# Fitting a nanobody to a Devosia acyl carrier protein

The surface this nanobody covers on its target, an acyl carrier protein from Devosia, consists of a loop, the start of the helix that follows it, and a second stretch where loop meets helix. Structures and outcomes here all come from computation, and no affinity is measured.

Target sequence: MATPVLEAIKHIVGDTLGLGARSEKLTASTPLLGHVPELDSLAVVQLAMAIEREFDLTIPDEDFGGELFETVGSLVAYVEARTGAALSVTA

Starting nanobody: QVQLVESGGGLVQAGGSLRLSCAASGITSSGYPMAWYRQDPGKQRALVARISSDGITNYDDSVKGRFTISRDNAKNTVHLQMNSLKPEDTAVYYCNALDLKYIVDYWGQGTQVTVSS

Modelled complex:
């Protein structure tokens, strides 16, 4: 089931990497780092910055690594945990 | 320790061909994304060709149709076949590998390609 975070992440990934029509084929299971040639070391930084801006997040250095960028879904899960965890703490 | 060793550069006449090779060591697994970059004097390194861990390729427009990146998975070796060479292809060519765990680049020392008119 698509979520608002999933759809936002797909949009950010497609825009950052310049995927055009290929962005429509992205799913949570889509592998990213190491599999999409457009996703090089510079693009990872650009993608992280775009996610931070969109979701008003700061990705700390300890979270910034290959595991985070493994799939579209790993980005989605990270953002959902950070936004959901923040809401839980205030409750 | 990761090492990348380029070979195959040299002097060639315009219209000729060269085949660059990059042998990786210190990496025991196949599937590292690899790339070739070039550097002109006074400029930053620019992408020429890349190949993902599962073999998907991407090329700079200026070399598309003339250059082919390929991988020998058994040897962790990547090649750049350079056909229809032009004087503007003259540059130092660098092999690059992307470490997926730490998201860091490894670089070779480079190999000179010189295309005479």
């Amino acid at each position: 089931m698509a979520t608002p975070v999933l759809e936002a992440i797909k949009h950010i990934v497609g825009d950052t990497l310049g995927l055009g029509a290929r962005s429509e084929k992205l799913t949570a299971s889509t592998p990213l780092l190491g599999h999409v040639p457009e996703l090089d070391s510079l693009a990872v930084v650009q993608l992280a910055m775009a996610i931070e801006r969109e979701f008003d997040l700061t990705i700390p250095d300890e979270d910034f690594g290959g595991e985070l960028f493994e799939t579209v879904g790993s980005l989605v899960a990270y953002v959902e945990a950070r936004t959901g965890a923040a809401l839980s703490v205030t409750a | 320790q990761v090492q990348l060793v380029e070979s195959g550069g040299g002097l060639v006449q315009a219209g000729g061909s060269l085949r660059l090779s990059c042998a990786a060591s210190g990496i025991t697994s196949s599937g590292y994304p690899m790339a070739w970059y070039r550097q002109d004097p006074g400029k930053q390194r620019a992408l020429v060709a890349r190949i993902s861990s599962d073999g998907i390729t991407n090329y700079d427009d200026s070399v598309k149709g003339r250059f082919t990146i390929s991988r020998d998975n058994a040897k962790n070796t990547v090649h750049l076949q350079m056909n229809s060479l032009k004087p503007e292809d003259t540059a130092v060519y660098y092999c690059n590998a992307l470490d997926l765990k730490y998201i860091v680049d490894y670089w070779g020392q480079g190999t000179q390609v010189t295309v005479s008119s």

Residues are numbered sequentially along each chain, without an antibody numbering scheme. Each substitution is made in the working design, the best so far, and is carried forward only if it improves on it.

## S53E

Q: Binder Ser53, in CDR2, hydrogen-bonds to the backbone of target Gly34, partly through its own backbone. Could S53E boost predicted affinity?

A: No, predicted binding drops sharply. No reliable bound structure emerges, perhaps because glutamate puts a negative charge near backbone carbonyl oxygens.

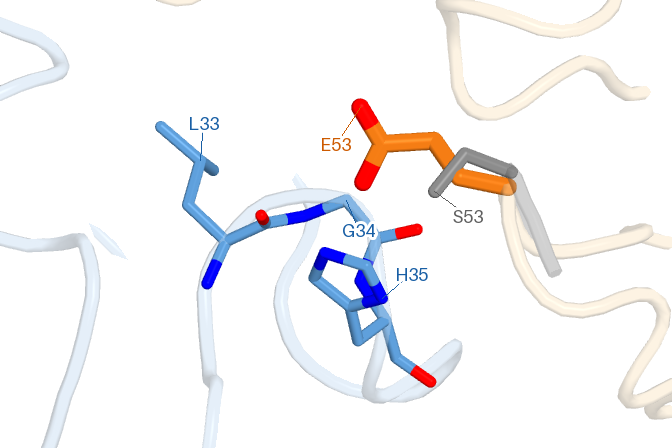
S53E overlaid on the earlier pose near target Leu33, Gly34 and His35, with the old side chain gray, the new one orange and target residues blue. The close-ups each come from a single predicted structure, whose polar contacts are dashed; the description keeps to bonds found in a majority of the models.

## L100I

Q: Binder Leu100, in CDR3, rests against target Leu33 and Gly34. Where does L100I land relative to the working design?

A: Above it in the predictions, so it becomes the working design. Ile100 touches only target Leu33, and the contacts do not explain the gain. Its branching close to the backbone may steady the loop.

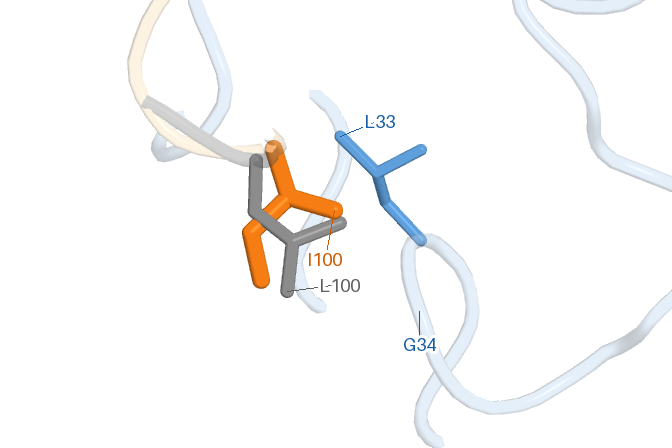
L100I beside target Leu33 and Gly34.

## S52P

Q: Binder Ser52, in CDR2, lies against target His35. What does S52P do to the predicted strength of the complex?

A: It weakens it greatly, leaving the binding arrangement uncertain. Proline removes the hydroxyl and constrains the backbone, and either change could disturb CDR2.

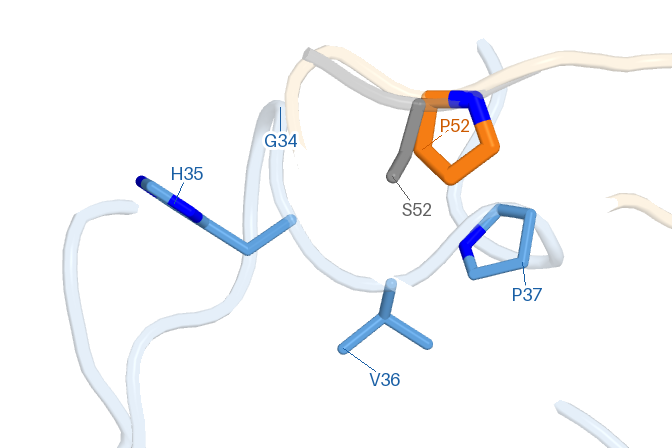
S52P overlaid on the earlier pose near target Gly34 through Pro37.

## P33L

Q: Binder Pro33, in CDR1, touches target Gly34. Could P33L tighten the modelled binding?

A: No, it likely reduces binding. The new leucine reaches target Pro37 and Asp40 instead, and binder Leu98 picks up target Ser41. These additions apparently fail to replace the compact ring's fit against Gly34.

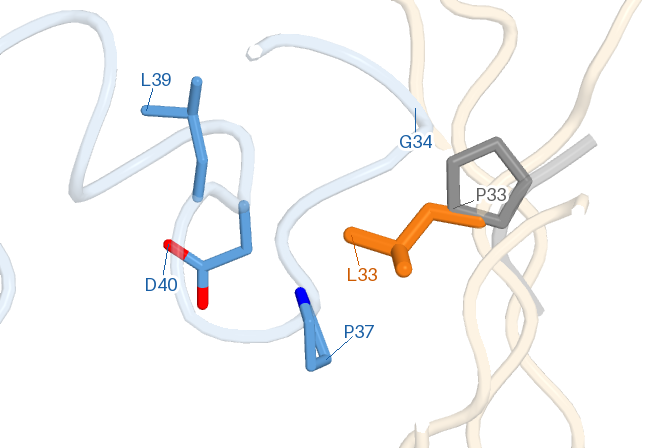
P33L with target Gly34, Pro37, Leu39 and Asp40.

## I100G

Q: Binder Ile100 meets target Leu33. Where is I100G predicted to land against the working design?

A: Far below it, with no dependable placement on the target. Glycine gives up the hydrophobic side chain and probably makes CDR3 floppier.

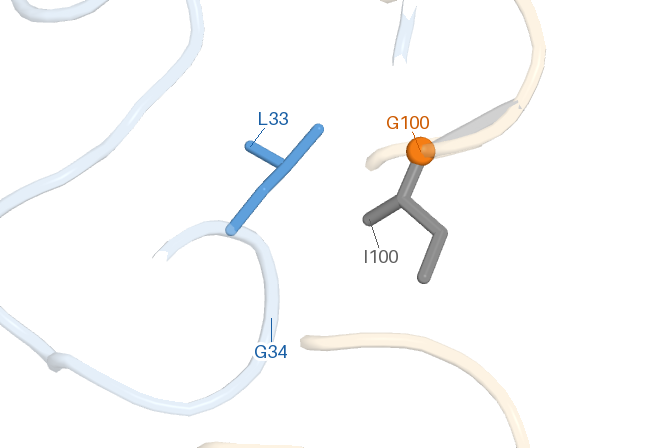
I100G beside target Leu33 and Gly34.

## D105E

Q: Binder Asp105, in CDR3, hydrogen-bonds to target Ser41. What does D105E do to the computed strength of the complex?

A: It weakens it severely, and the modelled complex is unreliable. The charge is unchanged, so the extra methylene may carry the carboxylate out of position for Ser41.

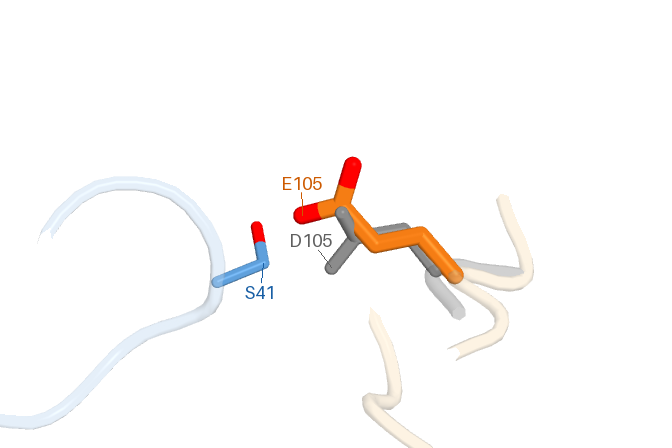
D105E overlaid on the earlier pose near target Ser41.

## I103V

Q: Binder Ile103, in CDR3, nestles among target Leu33, Val44, Phe64, Gly65, Gly66 and Phe69. Could I103V raise predicted affinity?

A: No, it likely lowers it. Valine keeps target Val44, Phe64 and Gly65 but loses the others, while binder Leu98 gains target Ser41. One carbon shorter, it seems to underfill this hydrophobic patch.

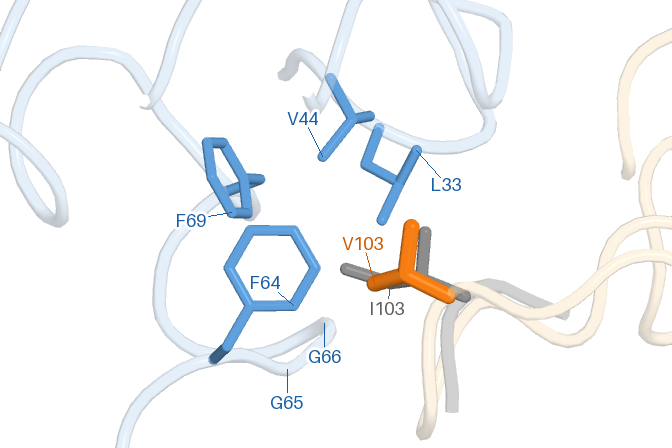
I103V among target Leu33, Val44, Phe64, Gly65, Gly66 and Phe69.

## I56S

Q: Binder Ile56, in CDR2, leans on target Pro37. Where does I56S fall relative to the working design?

A: Far below it in the predictions, without a convincing bound structure. A small polar side chain probably cannot cover the nonpolar proline ring as isoleucine does.

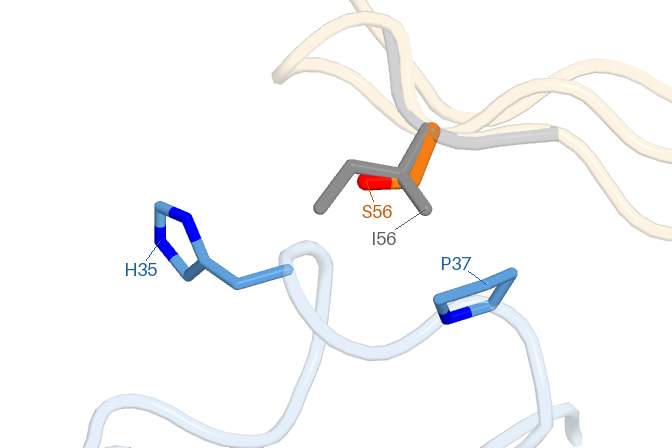
I56S overlaid on the earlier pose near target His35 and Pro37.

## D54F

Q: Binder Asp54, in CDR2, lies against target His35 and hydrogen-bonds to it. What does D54F do to the predicted complex?

A: It weakens it greatly, and the binder's position becomes doubtful. Phenylalanine's ring cannot replace the carboxylate as a hydrogen-bond partner, and its bulk may crowd the turn.

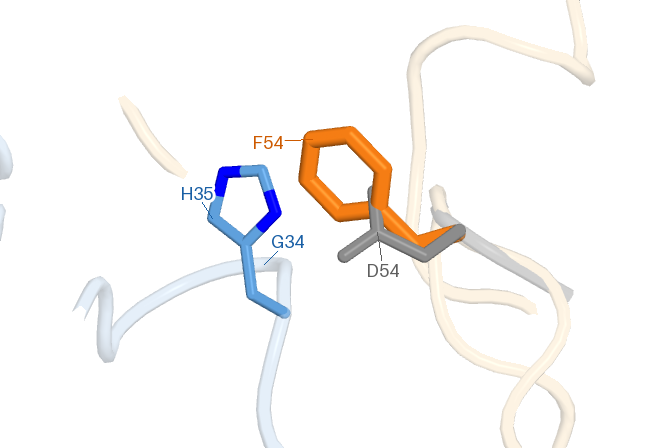
D54F overlaid on the earlier pose near target Gly34 and His35.

## R50Q

Q: Binder Arg50, in CDR2, forms a salt bridge with target Asp40, hydrogen-bonds to the Pro37 backbone and touches Pro37 and Glu38. Could R50Q improve predicted binding?

A: No, it likely reduces binding drastically. No trustworthy complex results. Shorter and neutral, glutamine cannot form the salt bridge, which plausibly anchors the binder on this acidic stretch.

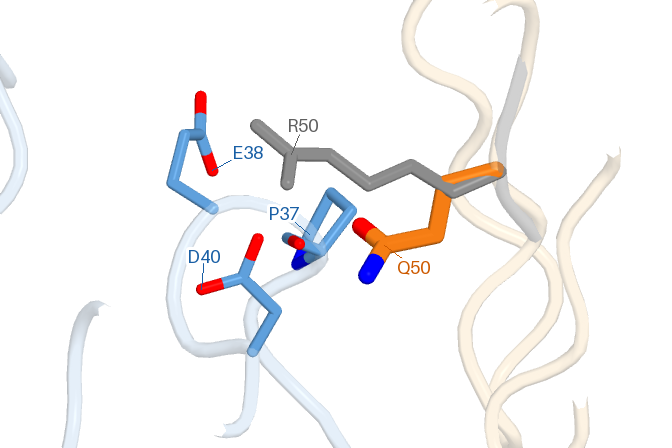
R50Q overlaid on the earlier pose near target Pro37, Glu38 and Asp40.

## K101R

Q: Binder Lys101, in CDR3, makes a backbone-to-backbone hydrogen bond with target Gly66. Where does K101R land relative to the working design?

A: Far below it as computed, with no settled binding arrangement. The contacts do not explain this, since arginine keeps the charge and has the same backbone.

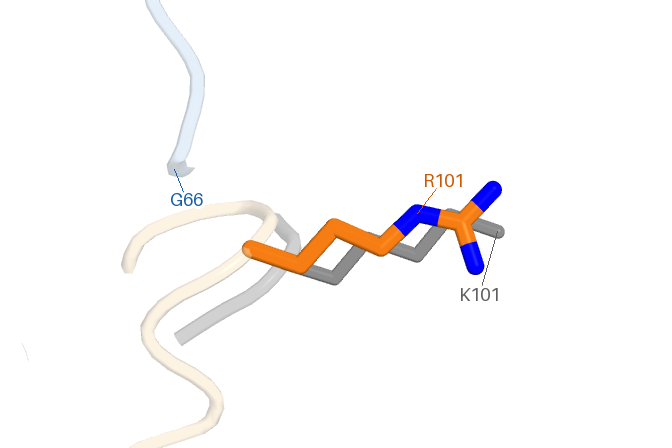
K101R overlaid on the earlier pose near target Gly66.

## S52D

Q: Binder Ser52 sits against target His35. What does S52D do to the modelled strength of the complex?

A: It weakens it sharply, and the binder cannot be placed reliably. As with proline, the small hydroxyl side chain is gone, and a larger, charged group may fit poorly so close to the target loop.

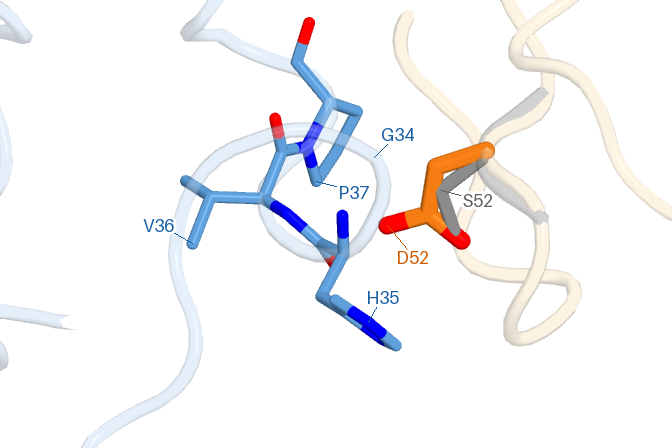
S52D overlaid on the earlier pose near target Gly34 through Pro37.

## I56M

Q: Binder Ile56 covers target Pro37. Could I56M boost predicted affinity?

A: No, predicted binding falls steeply, and no credible complex emerges. Methionine is hydrophobic but unbranched and flexible. Together with the serine result, this suggests that isoleucine's shape matters as well as its nonpolar character.

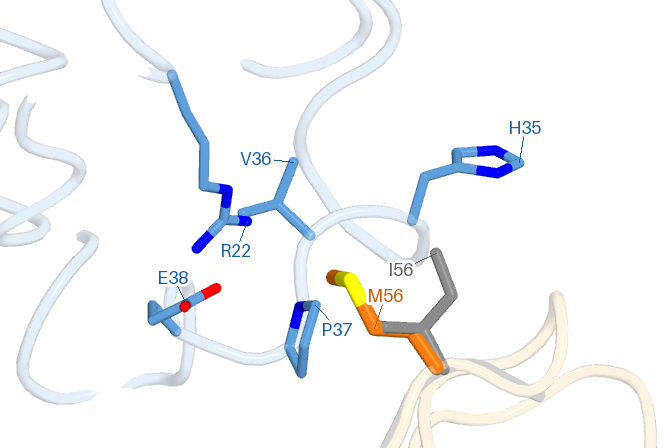
I56M overlaid on the earlier pose near target Arg22 and His35 through Glu38.

## I103W

Q: Binder Ile103 occupies the patch lined by target Leu33, Val44, Phe64, Gly65, Gly66 and Phe69. Where is I103W predicted to land against the working design?

A: Far below it, with an uncertain bound structure. The indole ring is probably too bulky. Since valine also loses ground, the patch seems to suit a narrow range of sizes.

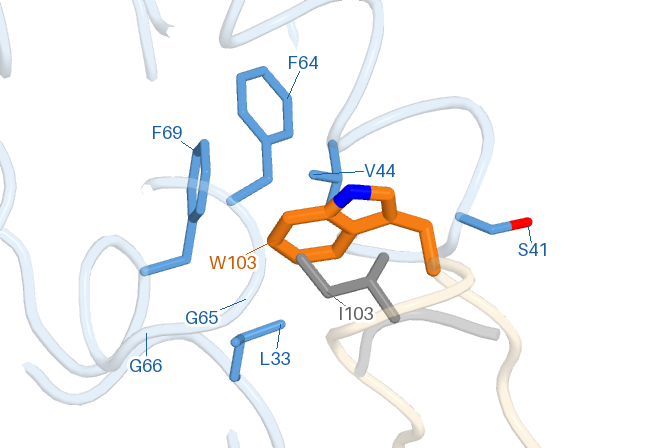
I103W among target Leu33, Ser41, Val44, Phe64, Gly65, Gly66 and Phe69.

## S53I

Q: Binder Ser53 hydrogen-bonds to the backbone of target Gly34. What does S53I do to the predicted strength of the complex?

A: It strengthens it greatly, and this becomes the working design. Ile53 keeps the backbone-to-backbone bond and trades serine's other hydrogen bond for packing against target Gly34. Glycine leaves its backbone exposed, and a nonpolar side chain may cover it without the cost of burying a charge like glutamate's.

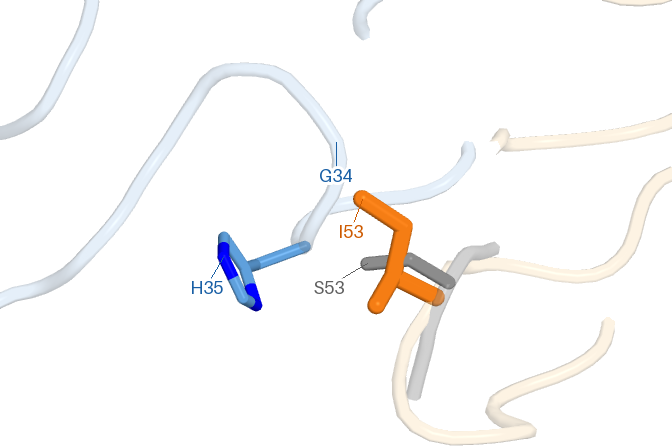
S53I beside target Gly34 and His35.

## R50Y

Q: Binder Arg50 pairs with target Asp40, bonds to the Pro37 backbone and touches Pro37 and Glu38. Could R50Y tighten the modelled binding?

A: No, it likely reduces binding by a wide margin. Tyrosine hydrogen-bonds to the backbone of target Gly34, His35 and Val36 and presses on His35, Val36 and Pro37, while binder Asp105 gains a bond to the target's Ser41 backbone. But the salt bridge disappears, and binder Ser52, Ile53 and Ile56 lose their packing. As with glutamine, the missing charge probably matters, and the ring may also push CDR2 away.

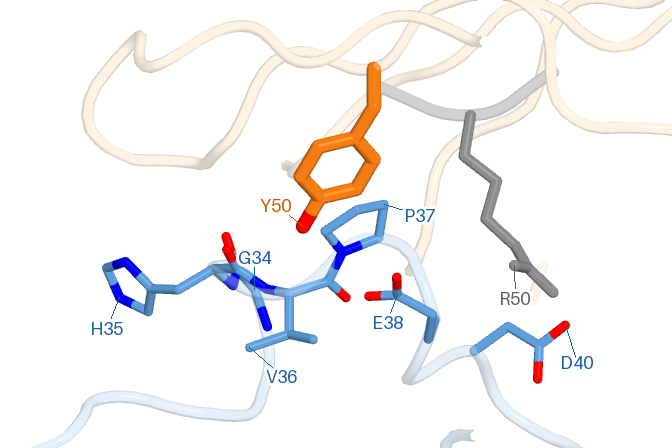
R50Y with target Gly34 through Glu38 and Asp40.

## L98T

Q: Binder Leu98, in CDR3, rests on target Asp40. Where does L98T land relative to the working design?

A: Below it in the predictions. Threonine loses target Asp40 and only grazes Ser41, so it is probably too short to fill the gap.

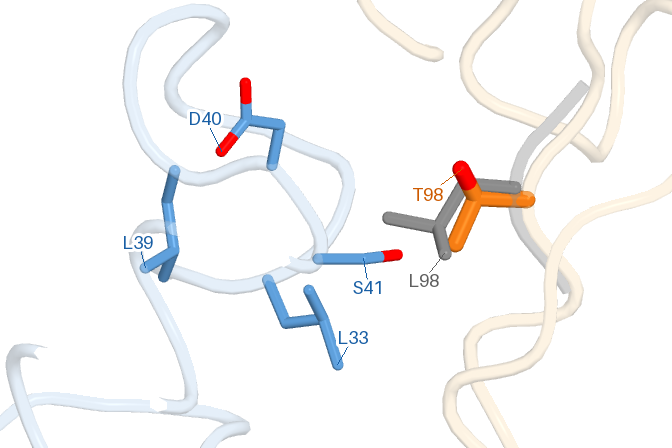
L98T with target Leu33, Leu39, Asp40 and Ser41.

## S52G

Q: Binder Ser52 is in contact with target His35. What does S52G do to the computed strength of the complex?

A: It weakens it greatly. Glycine loses target His35 and merely brushes Gly34. With proline and aspartate also faring badly, the position seems to need a side chain that is present but small, polar and uncharged.

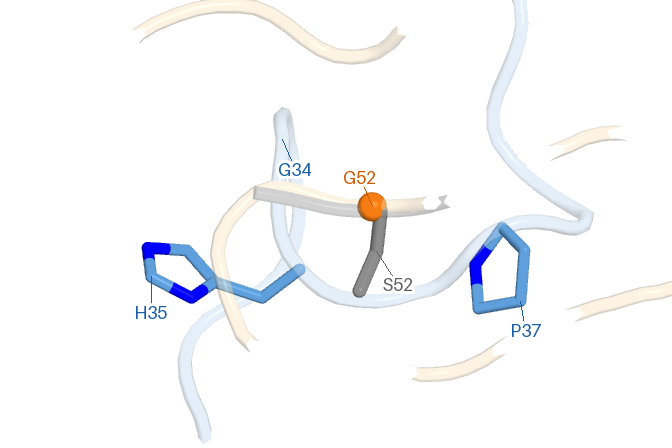
S52G with target Gly34, His35 and Pro37.

## The final design

The best design overall carries S53I+L100I. It is predicted to bind far better than the starting nanobody, although its modelled interface is only moderately certain.

Final sequence: QVQLVESGGGLVQAGGSLRLSCAASGITSSGYPMAWYRQDPGKQRALVARISIDGITNYDDSVKGRFTISRDNAKNTVHLQMNSLKPEDTAVYYCNALDIKYIVDYWGQGTQVTVSS

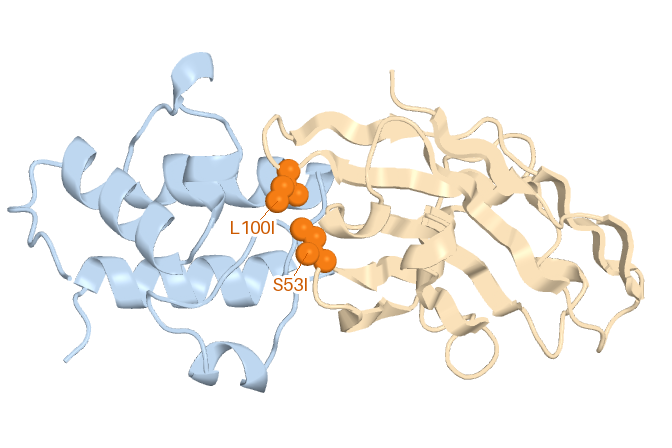
The whole final complex, with the target pale blue, the binder pale orange and the side chains changed by S53I+L100I as orange spheres.

## What this target wants from a binder

Along the target loop from Gly34 to Asp40, the predictions favor a closely fitted CDR2. Binder Arg50 supplies a long, positive side chain for target Asp40, while small Ser52 and hydrogen-bonding Asp54 meet target His35. Branched, nonpolar Ile53 and Ile56 cover target Gly34 and Pro37 respectively, and compact Pro33 of CDR1 adds to the fit at Gly34.

In CDR3, they favor medium-sized aliphatic side chains: Ile103 in the target's patch around Val44, Phe64 and Phe69, Ile100 against target Leu33, and Leu98 against target Asp40. The short carboxylate of binder Asp105 suits target Ser41, and lysine is preferred to arginine at binder position 101, for reasons that remain unclear.

The predictions argue against removing the positive charge at binder position 50, adding acids at 52 or 53, putting aromatic rings at 50, 54 or 103, and trimming the side chains that pack against the target. Even conservative substitutions can be costly, and new contacts may not make up for those they displace.